The target is a bacterial four helix bundle protein.

Target sequence: MSVIVSKRKISSMQFYKTARDLRRDVTKMLEQMFCDESKFCYSRGLEYYIQTRILDLLGNMMEAIVSANEIYPTTTEEVTQRKLLQNKSIGCVCNLENELEYLVDLYPEKIRQVIMFVDVIDHEKKLLRRWKQSNSKILKTIQGK

Starting minibinder: MRRRRNRKSSPAENARLLRRVERAVEEREGVPEAVIDALERVNSETAHEIVRLLRKYGASSFLIRLAERYVKYYLV

Computed backbone of the complex, before any changes:
């Protein structure tokens, strides 16, 4: 019972749900965007590189979120580790935004598809930053209340 | 079906618009209202979405870049 409740708790948290949905939806956009099998090897190599970069950032974002959530800090060092992972997830979202900017630099005709993610990217940044702020209370408790 | 330009702007006006957006990117001072007004006059859902986002979030580096790329690719 407690394991089931714990898993529902992370899956019901907005920072996790938004990140999961962002990863799914950006992945589907990339699949549709680069599904032209007639392109030459060089062009396909560049498309593959860009896709790999974006997919890696999304995967690393999810990994950092899950890993941070599994830390139940009782020491200052554990709070620091939790904050580092939360910062990593925020960094992945910011780098995703930068890669989408680069994608539009290379493929300006894709602006319409990319701008659909601006709202959700901003929302996820805000959710992750609020989640990171939760460490302030935890740290105060550890340091002696 | 051919593309139609929703025309209140000339090539010269579009070049001036591009320079204004490029300056905003370099100076990080926000998007001039003239750029927003020009994008609102474009008959394009994409241009209107860029305006909506600029009004909602202000002139982030990302949004200024999207506006610049739109103007350069579609209007110039």
């Amino acid at each position: 019972m407690s394991v089931i409740v714990s898993k529902r708790k992370i899956s019901s948290m907005q920072f996790y749900k938004t990140a999961r949905d962002l990863r799914r939806d950006v992945t589907k956009m990339l699949e549709q965007m680069f599904c032209d099998e007639s392109k030459f090897c060089y062009s396909r190599g560049l498309e593959y590189y860009i896709q790999t970069r974006i997919l890696d950032l999304l995967g690393n974002m999810m990994e950092a979120i899950v890993s941070a959530n599994e830390i139940y800090p009782t020491t200052t060092e554990e709070v620091t580790q939790r904050k580092l992972l939360q910062n990593k997830s925020i960094g992945c979202v910011c780098n995703l935004e930068n890669e989408l900017e680069y994608l539009v630099d290379l493929y300006p005709e894709k602006i319409r598809q990319v701008i659909m993610f601006v709202d959700v990217i901003d929302h996820e940044k805000k959710l992750l930053r609020r989640w990171k702020q939760s460490n302030s209370k935890i740290l105060k408790t550890i340091q002696g209340k | 079906m051919r593309r139609r330009r929703n025309r209140k702007s000339s090539p010269a006006e579009n070049a001036r618009l591009l320079r204004r957006v490029e300056r905003a990117v370099e100076e990080r001072e926000g998007v001039p209202e003239a750029v927003i007004d020009a994008l609102e006059r474009v008959n394009s859902e994409t241009a209107h979405e860029i305006v909506r986002l600029l009004r909602k979030y202000g002139a982030s580096s990302f949004l200024i870049r999207l506006a610049e790329r739109y103007v350069k690719y579609y209007l110039v």

All structures and binding changes described here are computational predictions, and none was observed in an experiment.

## Variant 1: F62Y

Predicted affinity after F62Y stands far below that of the parent, the starting design. Phe62, on binder helix 4, lies against the target's Leu100, Val114 and Val118, flanked by Glu97 and Glu101. Tyrosine loses Leu100 and Val114 and touches Ile121 instead. The hydroxyl probably fits poorly on this greasy patch, and a new salt bridge from binder Arg69 to target Glu101 does not compensate.

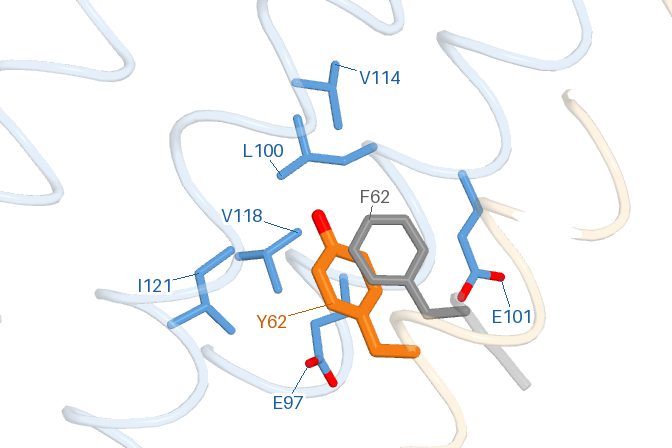
F62Y near target Glu97, Leu100, Val114 and Ile121, with the old side chain gray, the new one orange and target residues blue. Only one of the repeated predictions is pictured each time, with dashes for its possible hydrogen bonds; the discussion ignores those that don't recur across predictions.

## Variant 2: F62Y and Y73Q

For F62Y with Y73Q, the prediction is a steep decline in affinity from the parent. Tyr73, farther along binder helix 4, rests on target Pro108 and Glu109 in the parent. The variant cannot be placed reliably, so its contacts are unknown. F62Y is already costly alone, and we cannot tell what Y73Q adds.

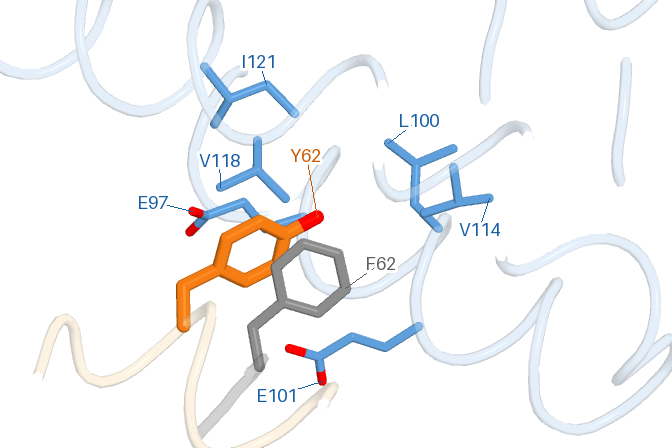
F62Y, with target Leu100, Val114, Val118 and Ile121.

## Variant 3: R69N

R69N alters binder helix 4, and the modelled grip on the target tightens. Arg69 packs on target Val104 and forms a salt bridge with Asp105. Asparagine keeps both partners, with a hydrogen bond replacing the salt bridge. A short amide may make this contact at less cost than a long, flexible arginine. This variant becomes the parent.

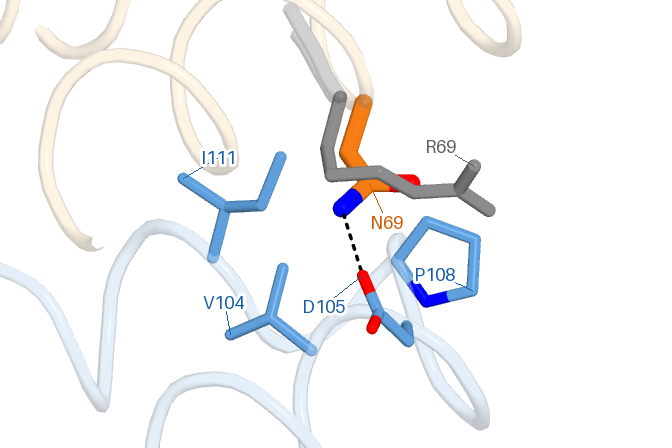
R69N beside target Val104 and Asp105.

## Variant 4: F62L and N69P

Here F62L with N69P sharply lowers predicted binding. No trustworthy pose emerges to compare with the parent's. Leucine removes the binder's ring from the Leu100 patch on the target, while proline removes the amide that bonds to target Asp105 and may distort helix 4. Either could be responsible.

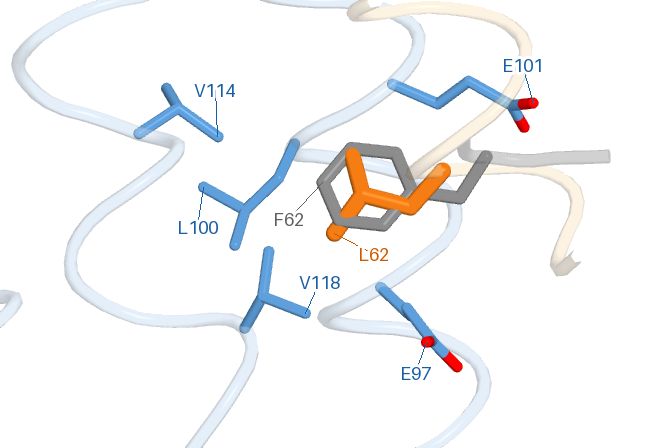
F62L, with target Leu100, Val114 and Val118.

## Variant 5: F62Y and L66M

If F62Y and L66M were made together, binding would probably be badly compromised. Binder Tyr62 retains only target Glu97 and Val118. One helical turn away, Leu66 packs on target Val104 and Ile115, whereas methionine gives up Ile115 for Glu101 and Val114. Binder Leu53 also leaves target Ile115, and binder Asn69 leaves Val104. Methionine evidently does not rescue the tyrosine.

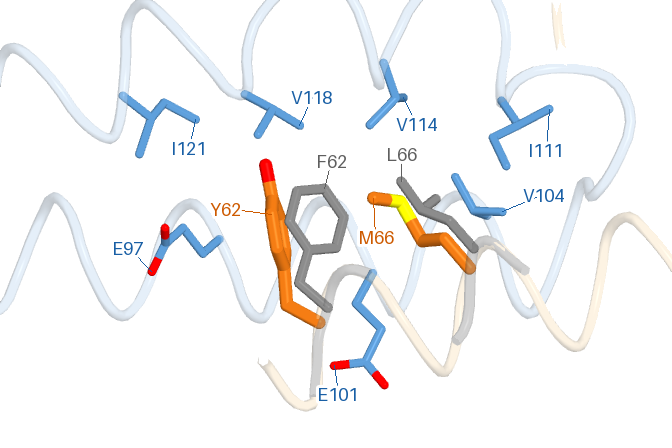
F62Y and L66M among target Glu101, Val104, Val114 and Val118.

## Variant 6: N69Y

Computed affinity after N69Y falls well below the parent's. The binder's tyrosine still touches target Val104 and Asp105, but the hydrogen bond to Asp105 is gone. A bulky ring against a carboxylate is likely a poor exchange for a compact polar partner.

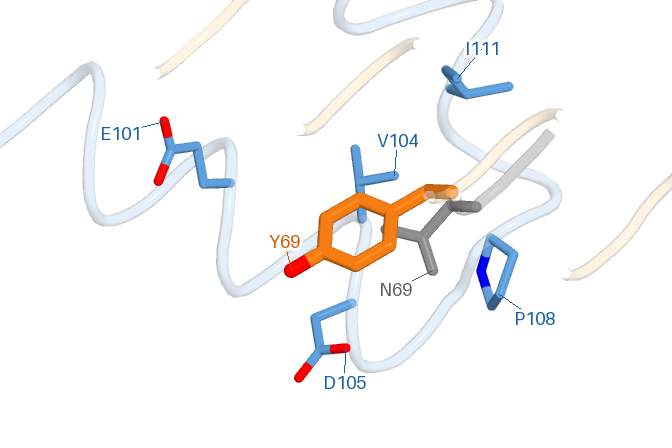
N69Y next to target Val104, Asp105 and Pro108.

## Variant 7: F62I and Y74I

The forecast for F62I with Y74I is a large decline in affinity. Binder Ile62 touches only target Glu97 and Glu101, losing Leu100, Val114 and Val118. Near the end of helix 4, Tyr74 grazes target Pro108, Glu109 and Ile111, and isoleucine makes no lasting contact. A salt bridge appears between binder Glu45 and target Arg112. I suspect the lost hydrophobic packing at 62, though the edits are not separated.

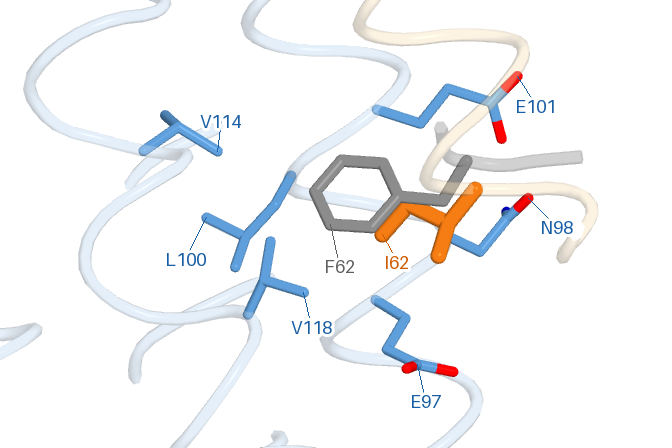
F62I, with target Glu97, Leu100, Glu101 and Val118.

## Variant 8: T46D and Y57I

T46D and Y57I alter binder helix 3, and the predicted grip stays about as it was. Thr46 only brushes target Ile111, Arg112 and Ile115, but Tyr57 packs on Val118, Asp119 and Asp122 and hydrogen bonds to Asp119. Neither replacement keeps a steady contact, and the pose shifts. Binder Glu49 and Ile50 leave target Ile115, and Glu49 escapes the like charge of Asp119. On helix 2, Glu33 meets target Met116, and Ile36 meets Ile111 and Arg112. Gains and losses seem to cancel, and the parent is retained.

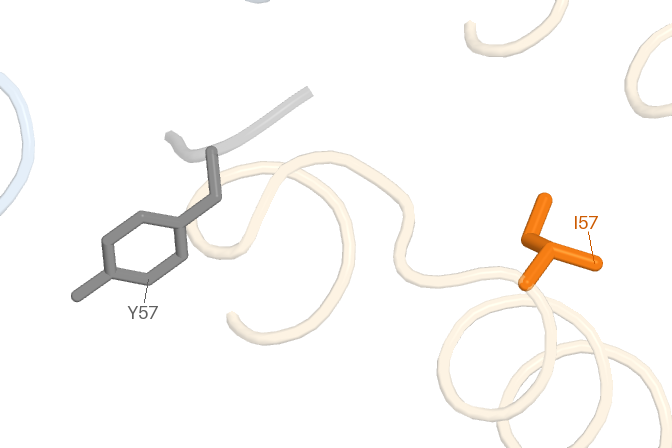
Y57I, with the old binder laid onto the new pose and no target residue close enough to draw.

## Variant 9: N69P

Here N69P lowers computed binding. Proline stays against target Val104 and Asp105 but cannot donate a hydrogen bond, and it probably strains the helix. Elsewhere, binder Arg52 loses its salt bridge to target Asp119 and binder Leu53 leaves Val118. New packing by binder Ile50, Phe62 and Leu63 does not make up the difference.

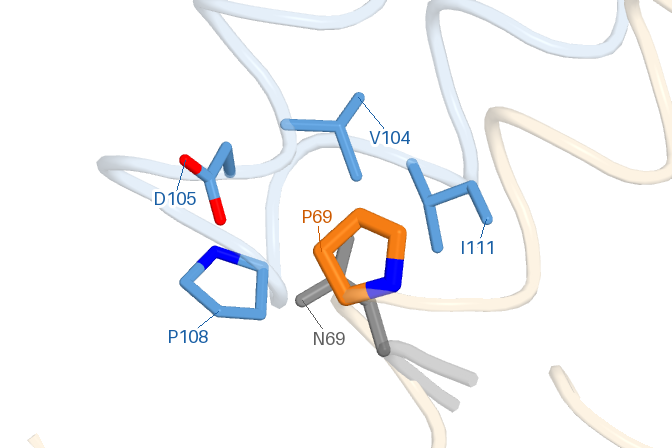
N69P beside target Val104 and Asp105.

## Variant 10: L53D

With L53D, binding would probably be severely compromised. In the parent, Leu53 on binder helix 3 covers target Ile115 and Val118. The variant has no dependable pose, so the explanation rests on chemistry: aspartate would put a charge against hydrophobic side chains, near the target's acidic Asp119.

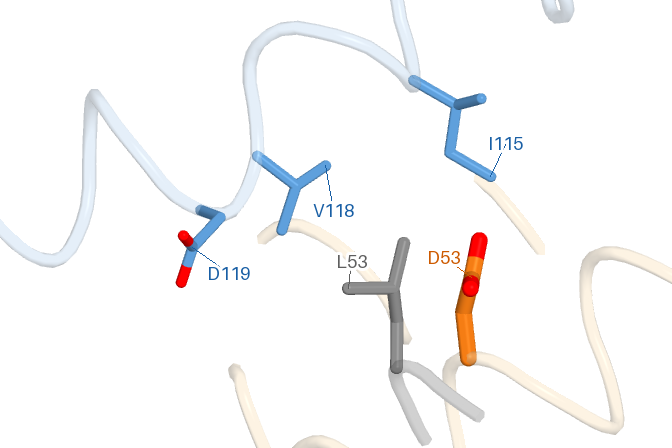
L53D, with target Ile115, Val118 and Asp119.

## Variant 11: F62K

Predicted affinity after F62K stands far below the parent's. The binder's lysine lies along target Glu97, Asn98 and Glu101, abandoning Leu100, Val114 and Val118, and binder Leu53 slips off target Ile115. A positive charge near those glutamates is apparently no substitute for a ring on the hydrophobic patch.

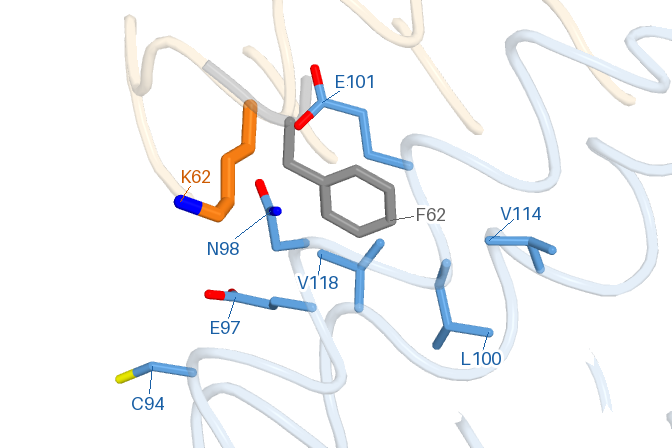
F62K near target Glu97, Asn98, Leu100 and Glu101.

## Variant 12: Y57R

For Y57R, the prediction is an improvement in affinity over the parent. Binder Arg57 makes no steady target contact, giving up the tyrosine's packing and its hydrogen bond to target Asp119. Instead the pose shifts, much as in variant 8. On helix 2, Pro32 settles on target Val118 and Asp119, and Ile36 on Arg112. Binder Glu49 and Ile50 leave target Ile115, and Glu49 no longer sits near Asp119.

The benefit probably comes from this new seating, although the contacts do not explain why arginine does better than the earlier T46D and Y57I pair. This variant becomes the parent.

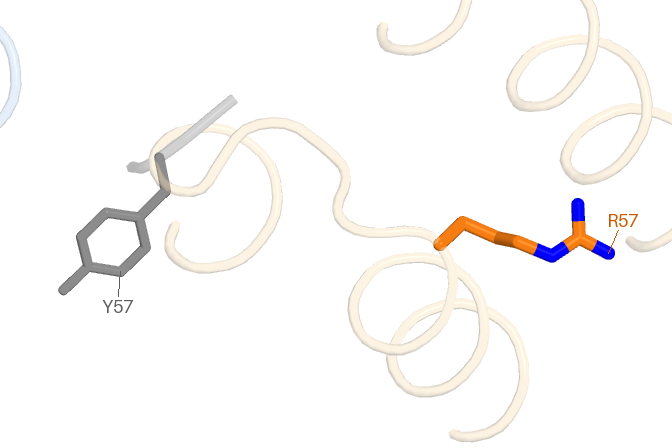
Y57R, with the old binder laid onto the new pose and no target residue within drawing range.

## Variant 13: F62L

The binder takes F62L alone, and its modelled grip loosens greatly. Phe62 now packs on target Glu97, Leu100, Val118 and Ile121. Leucine loses Ile121 but gains Val114 and Glu101, including a backbone hydrogen bond to the latter. The pose moves again: binder Pro32 and Ile36 lose the contacts just gained, while Glu49 and Leu53 return to target Ile115. Leucine is hardly short of neighbors, so the ring's shape may be what holds the favorable seating.

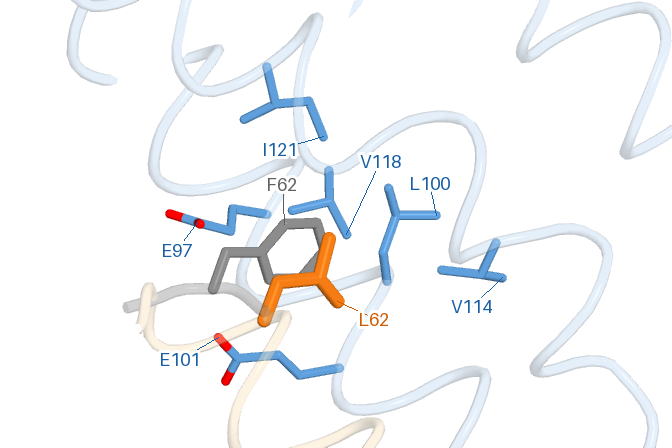
F62L among target Leu100, Glu101, Val114 and Ile121.

## Variant 14: I36F and R65G

Here I36F with R65G lowers predicted binding. Binder Ile36 packs on target Ile111, Arg112 and Ile115. Phenylalanine keeps both isoleucines and meets Arg112 through a backbone hydrogen bond. On helix 4, glycine forfeits Arg65's salt bridges to target Glu97 and Glu101, and binder Leu63 and Leu66 come off target Ile115. Lost charge pairing and a floppier helix are plausible causes, but the larger side chain at 36 could also contribute.

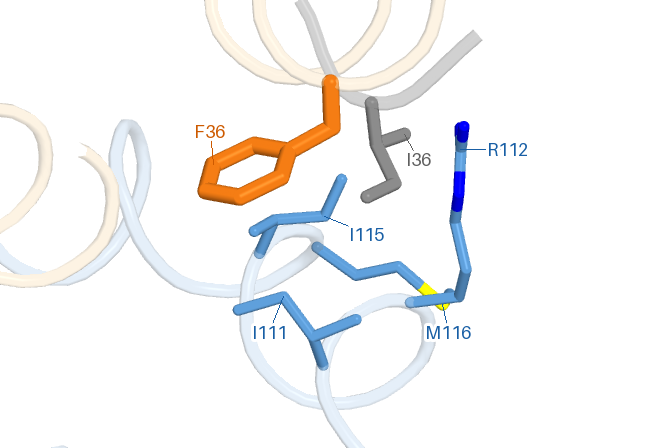
I36F against target Ile111, Arg112 and Ile115.

## Variant 15: L66M

If L66M were made alone, binding would probably be compromised. The binder's methionine keeps leucine's contacts with target Val104, Val114 and Ile115 and adds Ile111, so the contacts do not account for the decline. Perhaps the branched, less flexible leucine fits this surface more snugly.

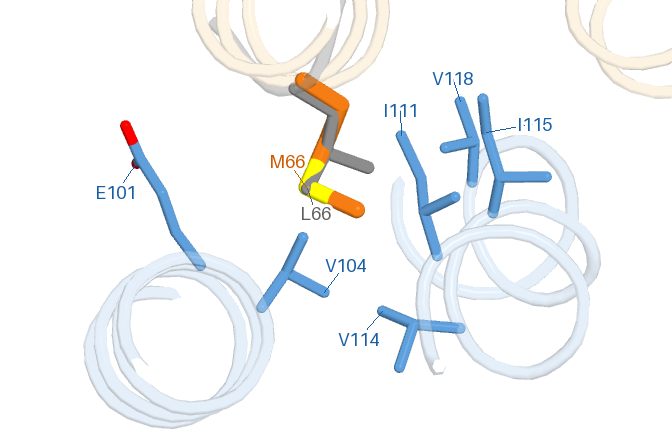
L66M among target Val104, Ile111, Val114 and Ile115.

## Variant 16: F62L and Y74I

Computed affinity after F62L and Y74I sits far beneath the parent's. Binder Leu62 keeps target Glu97 and Val118 but loses Leu100 and Ile121. Ile74 drops the tyrosine's contact with target Pro108, and binder Ser60 loses its hydrogen bond to target Asp122. F62L alone is enough for a large drop, leaving the cost of Y74I uncertain.

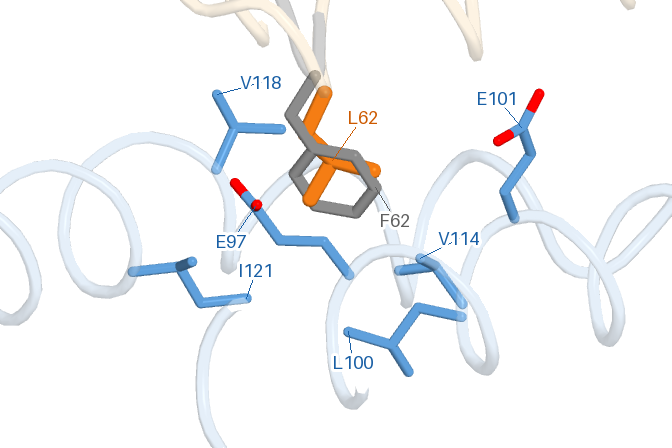
F62L, with target Glu97, Leu100, Val118 and Ile121.

## Variant 17: E33L and R65K

E33L with R65K brings no real departure from the parent's predicted affinity. Binder Glu33 packs on target Met116, whereas leucine merely skims Arg112. Lys65 still lies on target Glu101 but forms neither of arginine's salt bridges, and binder Asn69 loses its hydrogen bond to target Asp105. These polar links seem dispensable, unless the edits offset each other. The parent is kept.

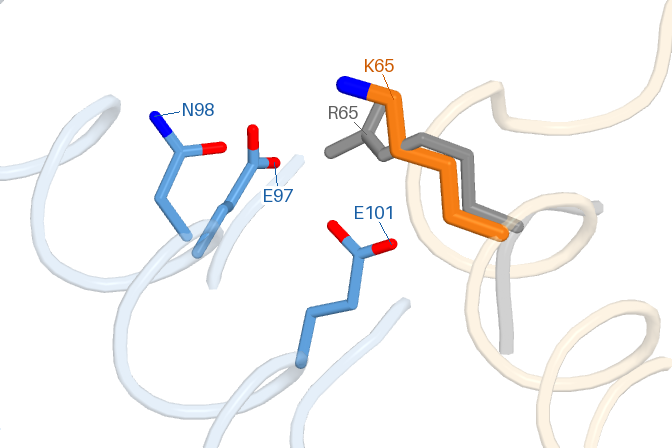
R65K near target Glu97, Asn98 and Glu101.

## Variant 18: L63V

L63V shortens a side chain on binder helix 4, and the predicted grip is much loosened. Leu63 packs on target Ile115 and Val118, while the valine variant cannot be positioned with confidence. Valine may be too short to reach them, and its beta branch is less suited to a helix.

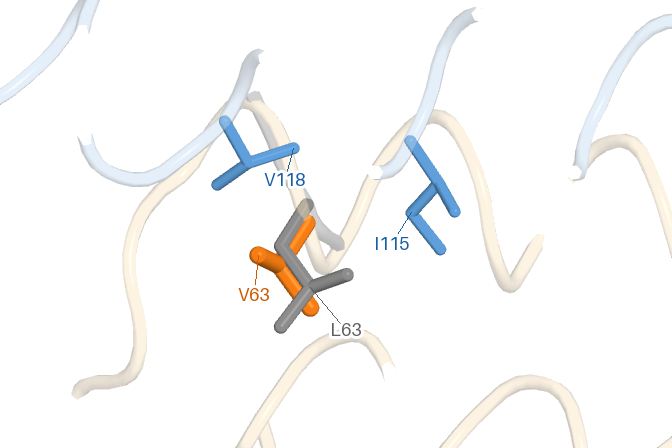
L63V, with target Ile115 and Val118.

## Variant 19: I50V and V76A

Here I50V with V76A raises predicted binding. Neither binder position, 50 on helix 3 or 76 at the chain's end, holds a steady target contact before or after. Elsewhere, binder Phe62 and Leu66 gain packing on target Glu101, and binder Tyr70 gains Pro108. Binder Pro32 leaves target Val118, and Asn69 loses its hydrogen bonds to target Glu101 and Asp105. The effect is presumably indirect and cannot be assigned to either edit. Both are kept.

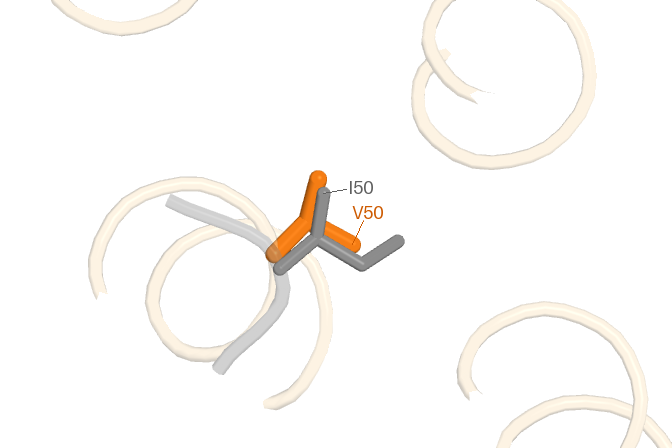
I50V, with no target residue near enough to be drawn.

## The resulting design

Variant 19 is the best overall, carrying I50V, Y57R, R69N and V76A. It is predicted to bind far better than the start, with a confidently modelled interface.

Final sequence: MRRRRNRKSSPAENARLLRRVERAVEEREGVPEAVIDALERVNSETAHEVVRLLRKRGASSFLIRLAENYVKYYLA

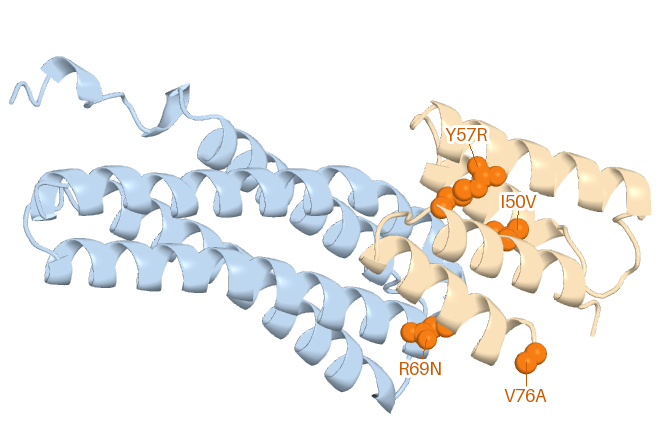
The whole final complex, with the target pale blue, the binder pale orange and side chains that differ from the start as orange spheres.

## What this target wants

The predictions favor hydrophobic packing from binder helix 4 onto the target's helical face. Phe62 should cover target Leu100, Val118 and Ile121, since every variant carrying tyrosine, leucine, isoleucine or lysine there fares far worse. Leucine is preferred to valine at 63, against target Ile115 and Val118, and to methionine at 66, against Val104, Val114 and Ile115. Binder Tyr70 and Tyr74 extend the packing to target Pro108.

The favored pose also brings in helix 2, with Pro32 and Ile36 on target Ile115, and Asp37 and Glu40 paired with target Arg112. At the rim, binder Arg65 pairs with target Glu97 and Glu101, and Ser60 bonds to Asp122, though these polar contacts are less clearly essential.

At binder position 69 the predictions prefer asparagine to arginine, tyrosine or proline, even though its hydrogen bonds do not persist in the final design. At 57 they prefer arginine to tyrosine, apparently through the change in pose. They argue against aspartate at 53, against replacing Phe62, and against judging an edit by how many neighbors it touches.